The surface covered by this binder was a patch of strands and loops, with exposed hydrophobic side chains, backbone groups available for hydrogen bonding, and a pair of acidic residues. It belonged to a peptidase A2 domain-containing protein from Chloroflexota, and the sequence used may be just one domain of it.

Target: MSVTFAYDATYPGPALPVLEFIIAATDAEQAQTVVGLVDSGADGTLIPAAILHAIGARKIDEAWARTVSGERYPVSIFVVTLTIGDYTLPDVELLANDRTDEIIVGRDVLNQLIVTLNGPAALLEVSA

Starting minibinder, 70 residues: RKFESFYELMRVVFRAMGKNSVIPNEMYQELKSRFEERDGELTAEEIEEIFRKHGYDDEEVFERLREAMQ

The two are predicted to dock like this:
Amino acid sequence: MSVTFAYDATYPGPALPVLEFIIAATDAEQAQTVVGLVDSGADGTLIPAAILHAIGARKIDEAWARTVSGERYPVSIFVVTLTIGDYTLPDVELLANDRTDEIIVGRDVLNQLIVTLNGPAALLEVSA
Amino acid sequence: RKFESFYELMRVVFRAMGKNSVIPNEMYQELKSRFEERDGELTAEEIEEIFRKHGYDDEEVFERLREAMQ
């Protein structure tokens, strides 16, 4: 089974491949539906800290991240449950984004899925 | 074994699965329902039953699960 998402055509550059998912703390009912940029160049998934706090996600660790210029800064790691279409990723460790409001879906998530970028149709297809 | 929260159970179960821990929504909900029904007291055999029901039949995963649930 697969689910299809339209690219974000409101972006002023070339339309963005995005996917919609539900993010929740594993044993909580407080969840949010969010849209994230599909970015196969990103090692890890980034979620704004405000969203992680609002859903009551558990912080489990800290790590260092780098800016484009190579500057290091601390980030918090949270555990969440993600739901994408008909599938659940029940135990995802992801990075809190304290610097922007961007939602980035990286290879930690993408490598668990079959993802098709259909540029001519401006559609993203996801299955597992 | 008695788990204090569904979060604790999921950490144990999905660490035993390793990579490729994506599951159908129905399977996730069945795990949650069984946890609630058993008030957090589950055996590895109960979890394995749910896995097999949903087509997950990997003996290495089950061995890791049994070790983790001791």

All structures and binding outcomes here came from computation, not from measurement.

The binder met the target with its first helix, its second helix and the loop between them. Each swap was made in the working design, meaning the best binder up to that point.

## Design 1: Val22Ile and Ile23Met

With the loop swaps Val22Ile and Ile23Met, predicted affinity increased. Ile22 still lay against target Tyr87 and Leu89, lost Ala128, and made a hydrogen bond from its backbone to target Gln112. Met23 kept the backbone pairing with target Thr88 but left Pro90, which binder Met10 now touched. This comparison could not separate the swaps, and both entered the working design.

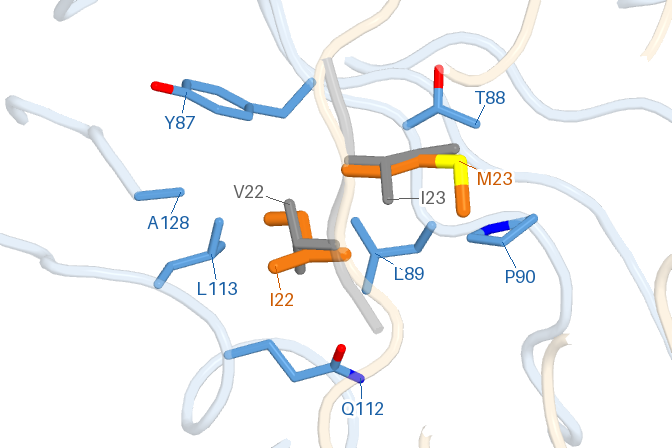
Val22Ile and Ile23Met near target Tyr87, Thr88, Leu89 and Gln112, with old side chains gray, new ones orange and target residues blue. Throughout, dashed lines are the polar contacts of just the one model drawn; the text counts only contacts that most of the models share.

## Design 2: Tyr28His

Tyr28His, in the second helix, was predicted to impair binding severely. The tyrosine had rested on target Thr81, Thr88 and Pro90, and the variant could not be placed reliably. A smaller, more polar ring probably covered that patch poorly.

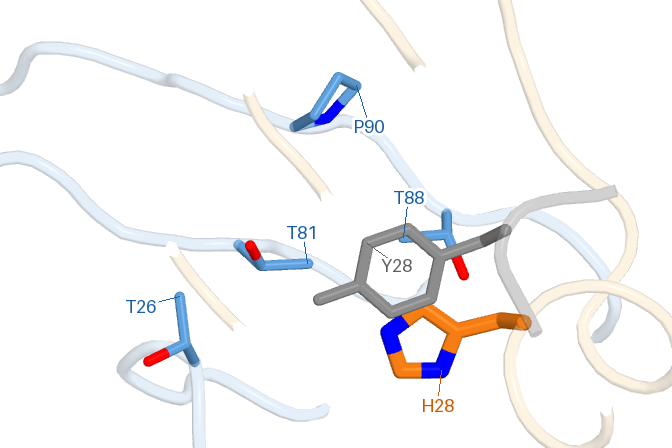
Tyr28His with target Thr26, Thr81, Thr88 and Pro90.

## Design 3: Ile22Trp

Predicted affinity fell sharply with Ile22Trp in the loop. Isoleucine had fitted against target Tyr87 and Leu89, whereas tryptophan gave no dependable bound structure. Its double ring may have needed more room than the site offered.

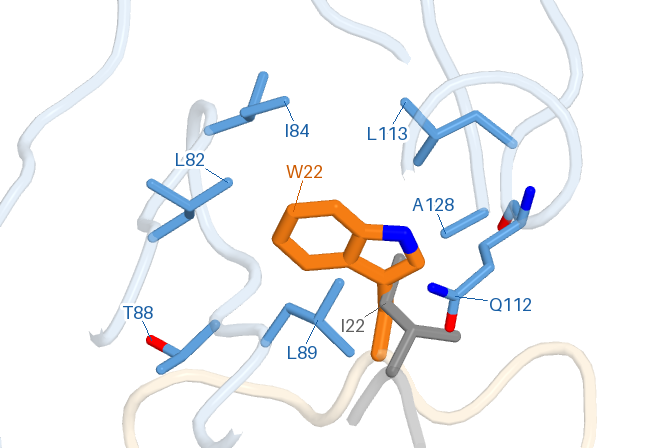
Ile22Trp among target Leu89, Gln112, Leu113 and Ala128.

## Design 4: Ile22Pro

The Ile22Pro design was predicted to bind far more weakly. Proline touched target Tyr87, Leu89, Gln112 and Ala128, yet the backbone hydrogen bonds from binder positions 21 and 22 to Gln112 disappeared. Proline lacks an amide hydrogen and restricts the backbone, which plausibly cost more than its packing returned.

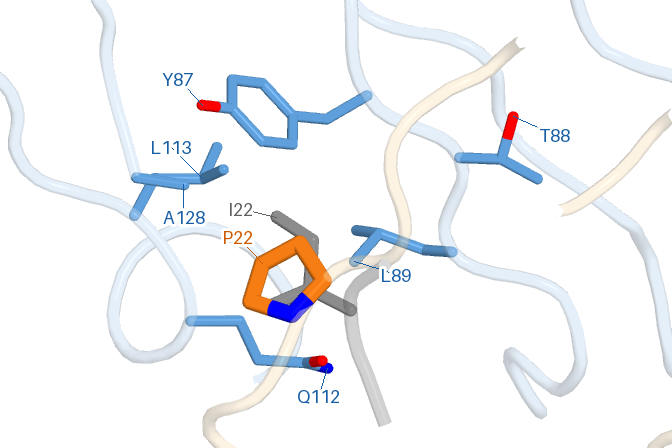
Ile22Pro with target Tyr87, Leu89, Gln112 and Ala128.

## Design 5: Asn25Arg

Asn25Arg, in the second helix, greatly decreased predicted affinity. Asparagine had hydrogen bonded along the target backbone from Gly85 to Thr88, and to the Thr88 side chain. The variant had no trustworthy placement, and a long arginine seemed unlikely to reproduce the short amide's network.

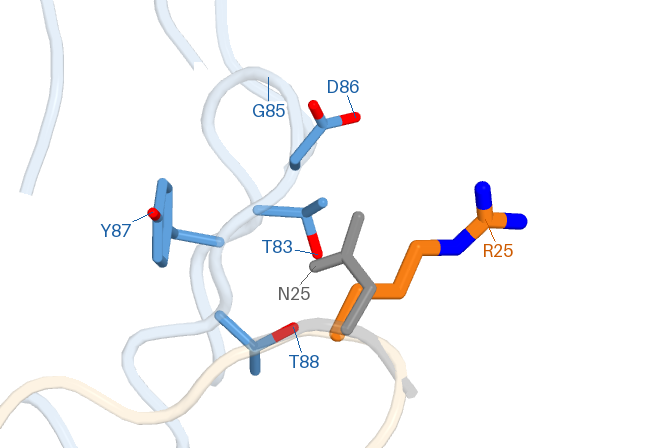
Asn25Arg overlaid on the working design's pose, beside target Gly85 through Thr88.

## Design 6: Met23Tyr

Back in the loop, Met23Tyr was predicted to weaken binding greatly. Met23 had paired its backbone with target Thr88. With tyrosine the bound arrangement was uncertain, perhaps because a rigid ring crowded that close approach.

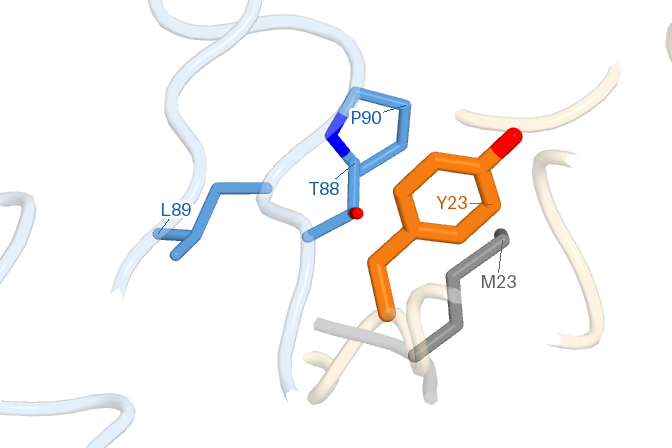
Met23Tyr overlaid on the working design's pose, near target Thr88, Leu89 and Pro90.

## Design 7: Phe6His and Arg11Ile

Together, Phe6His and Arg11Ile in the first helix brought a large decrease in predicted affinity. Phe6 had leaned on target Thr26, while Arg11 had formed salt bridges with target Asp91 and Glu93. No reliable complex emerged, and either swap could have been responsible.

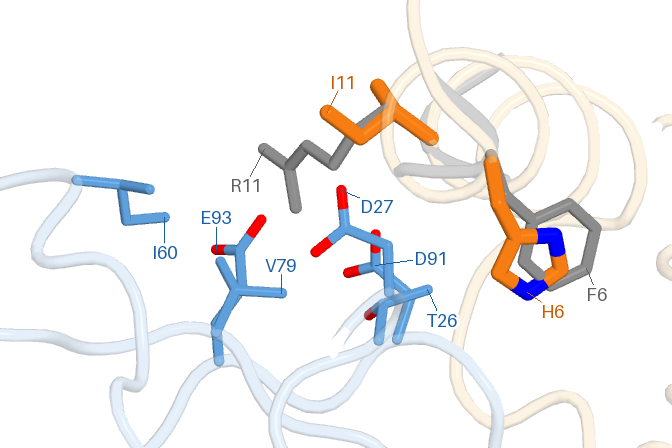
Phe6His and Arg11Ile superimposed on the earlier pose, with target Thr26, Asp91 and Glu93.

## Design 8: Arg11Val

Arg11Val alone was predicted to impair binding heavily. The variant's placement was unresolved, but a short, uncharged valine could not replace the salt bridges to target Asp91 and Glu93. Position 11 therefore mattered even with binder Phe6 intact.

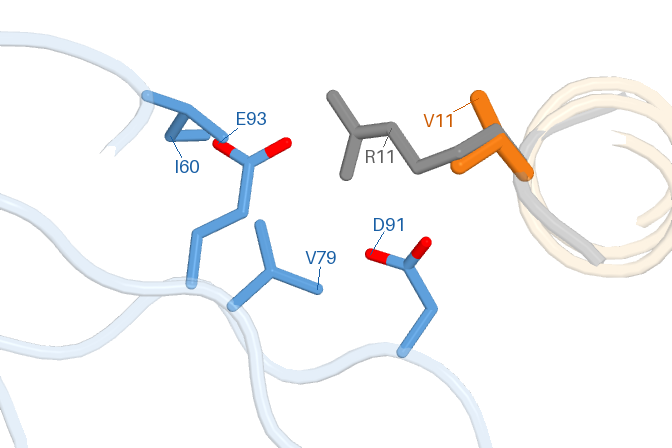
Arg11Val superimposed on the earlier pose, with target Val79, Asp91 and Glu93.

## Design 9: Arg11Tyr

With Arg11Tyr, the binder was again predicted to bind much more weakly. It found no convincing position on the target. Since a large side chain with a hydroxyl also failed, target Asp91 and Glu93 probably favored arginine for its charge.

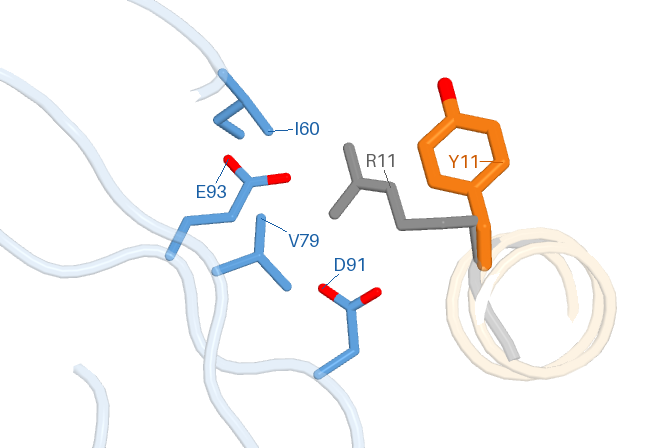
Arg11Tyr laid onto the earlier pose, near target Ile60, Val79, Asp91 and Glu93.

## Design 10: Met23Ile

Met23Ile restored the original loop residue and left predicted affinity about the same. Isoleucine preserved the backbone pairing with target Thr88 and regained Pro90, while binder Met10 lost its Pro90 contact. This pointed to Val22Ile as the main source of the first design's gain. The working design kept Met23.

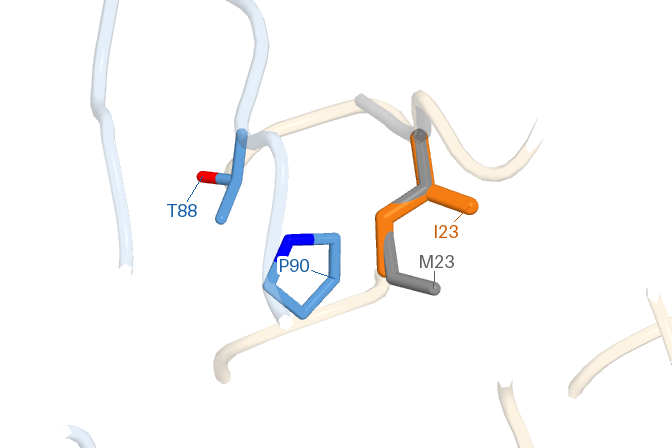
Met23Ile beside target Thr88 and Pro90.

## Design 11: Met23Phe

Predicted affinity dropped steeply with Met23Phe. Where methionine had allowed backbone pairing with target Thr88, phenylalanine yielded no credible complex. The echo of tyrosine suggested that the trouble lay in the aromatic ring, with or without a hydroxyl.

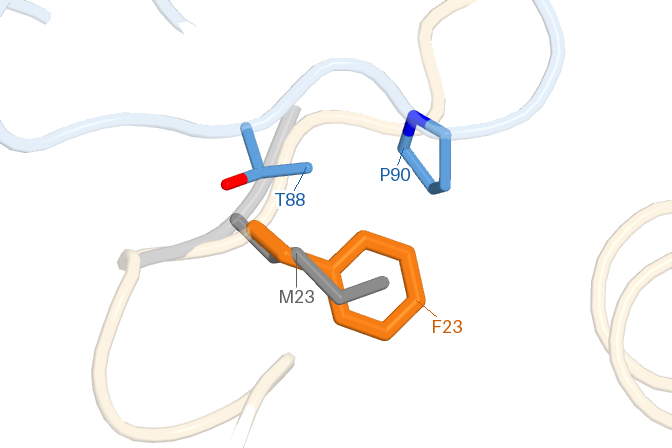
Met23Phe beside target Thr88 and Pro90.

## Design 12: Phe14Asn

Phe14Asn, in the first helix, was predicted to improve binding. Phenylalanine had touched target Asp91, and asparagine touched both Asp91 and Pro90. No new hydrogen bond appeared, but a polar amide was plausibly a better neighbor for a carboxylate than a hydrophobic ring. Asn14 joined the working design.

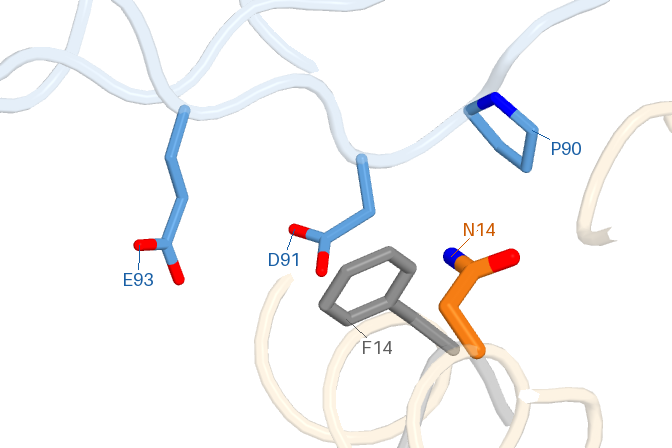
Phe14Asn with target Pro90, Asp91 and Glu93.

## Design 13: Lys19Thr

The loop swap Lys19Thr made little difference to predicted affinity. Both residues only grazed target Gln112, so there was apparently little to gain or lose. Lys19 stayed.

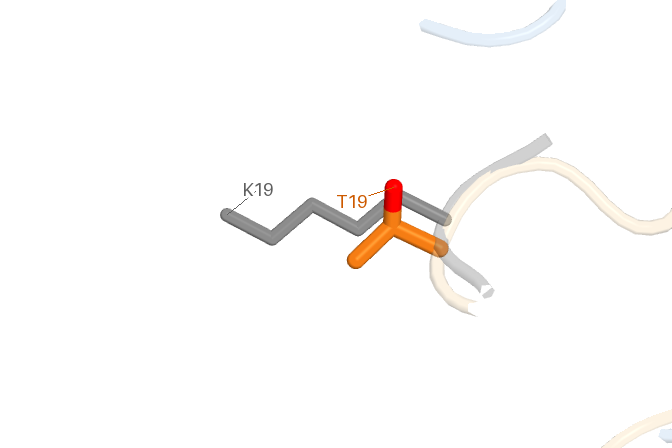
Lys19Thr, with no target residue near enough to be drawn.

## Design 14: Asn14Arg

The Asn14Arg design was predicted to bind more tightly. Arginine gave up asparagine's contact with target Pro90, but formed salt bridges with Asp91 and Glu93 and a hydrogen bond to the Asp91 backbone. Its reach and positive charge likely suited this acidic patch. In the binder's loop, Ser21 regained a side-chain hydrogen bond to target Gln112, and Ile22 reached target Ala128. This became the working design.

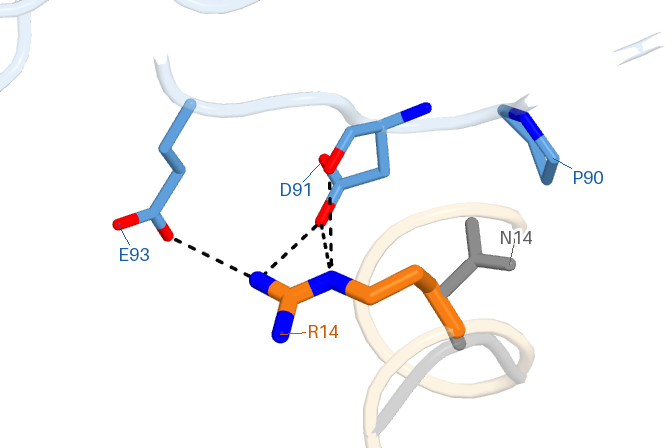
Asn14Arg with target Pro90, Asp91 and Glu93.

## Design 15: Arg11Glu

Reversing a charge with Arg11Glu decreased predicted affinity drastically. Glutamate scarcely reached target Asp91, and this position's salt bridges to Asp91 and Glu93 vanished. Binder Arg14 also lost its bridge to Asp91. Repulsion between acids probably added to the damage, and the neighboring arginine did not compensate.

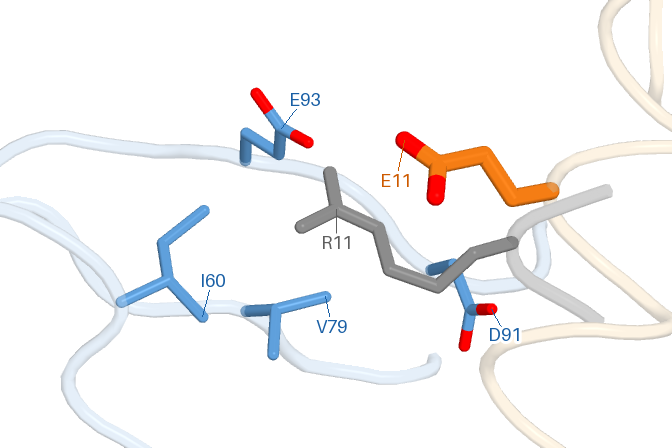
Arg11Glu near target Ile60, Val79, Asp91 and Glu93.

## Design 16: Ser21Val and Pro24Gly

The paired loop swaps Ser21Val and Pro24Gly were predicted to impair binding. Valine retained the backbone hydrogen bond to target Gln112 but lacked the hydroxyl for the side-chain one. Position 24 only brushed target Asp86 and Tyr87 either way, although glycine may have loosened the loop. Their separate effects remained unknown.

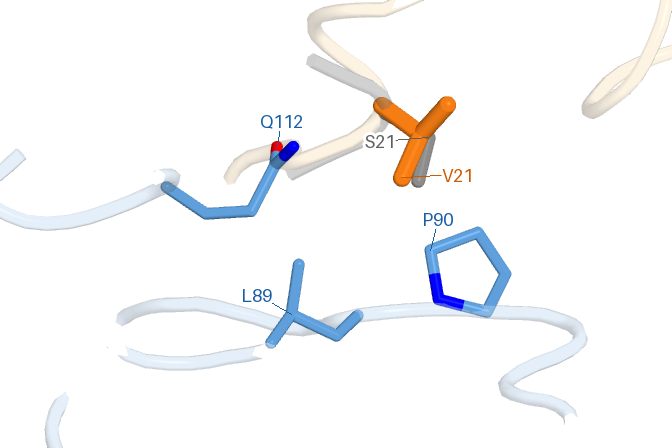
Ser21Val with target Leu89, Pro90 and Gln112.

## Design 17: Met23Val

Predicted affinity decreased with Met23Val. In the current working design, methionine lay against target Pro90. Valine kept the backbone pairing with target Thr88 but lost Pro90, and binder Ser21 lost its side-chain bond to target Gln112. Given that isoleucine had been tolerated earlier, valine was perhaps too short.

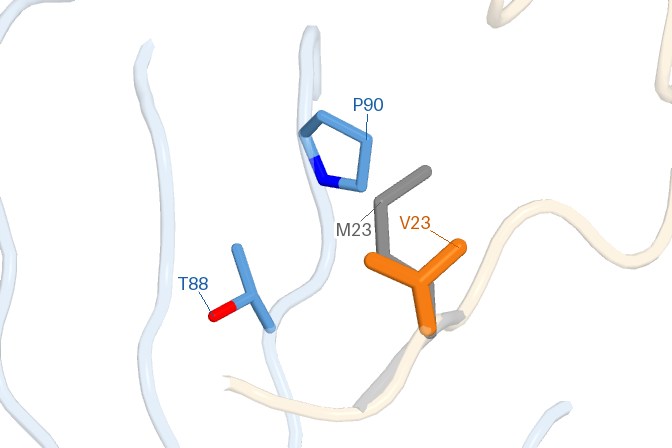
Met23Val beside target Thr88 and Pro90.

## Design 18: Tyr28Gln

With Tyr28Gln in the second helix, the binder was predicted to bind more weakly. Glutamine still met target Thr88, but lost tyrosine's packing against Thr81 and Pro90 and its hydrogen bond to the Thr26 backbone. As with histidine, the site seemed to miss tyrosine's broad ring and distant hydroxyl.

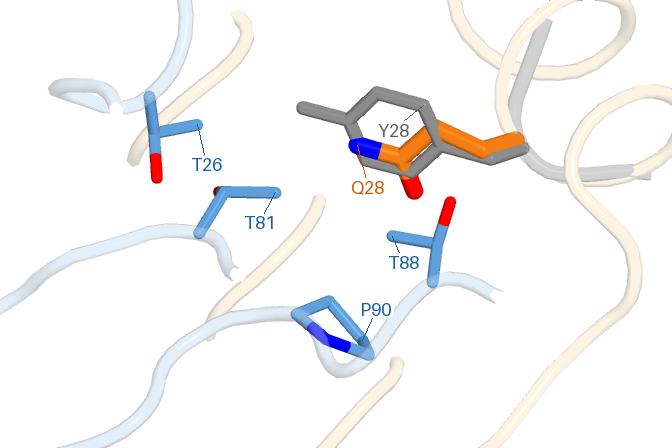
Tyr28Gln with target Thr26, Thr81, Thr88 and Pro90.

## What the predictions favored

The best binder overall was design 14, which differed from the start by Phe14Arg, Val22Ile and Ile23Met. It was predicted to bind far more tightly than the starting minibinder, and its interface was modelled with confidence.

Final binder: RKFESFYELMRVVRRAMGKNSIMPNEMYQELKSRFEERDGELTAEEIEEIFRKHGYDDEEVFERLREAMQ

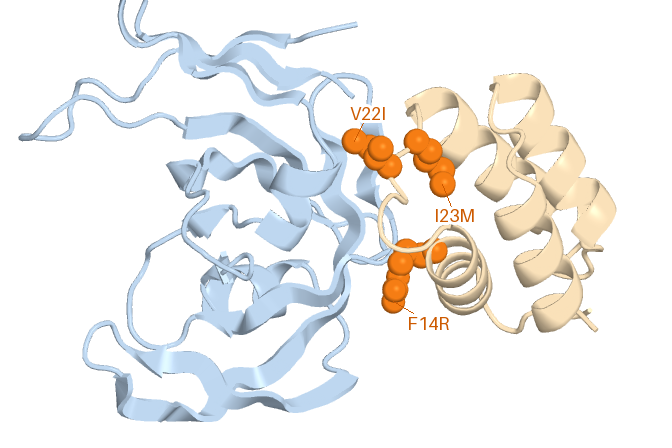
The final complex, with the target pale blue, the binder pale orange and side chains that differ from the start as orange spheres.

Opposite target Asp91 and Glu93, the predictions favored long, positive side chains, with arginine at binder positions 11 and 14. In the loop they favored aliphatic residues of moderate size, isoleucine at 22 and methionine or isoleucine at 23, on a backbone able to hydrogen bond to target Gln112 and Thr88. In the second helix they favored Asn25 for its bonds to the target backbone, and Tyr28 for its ring and hydroxyl. Binder Phe6, Tyr7 and Met10 covered target Thr26, though none was tested alone.

The swaps to avoid, by these predictions, were neutral or acidic residues at binder position 11, tryptophan or proline at 22, aromatic rings or valine at 23, arginine at 25, smaller polar residues at 28, and the combination of Ser21Val with Pro24Gly.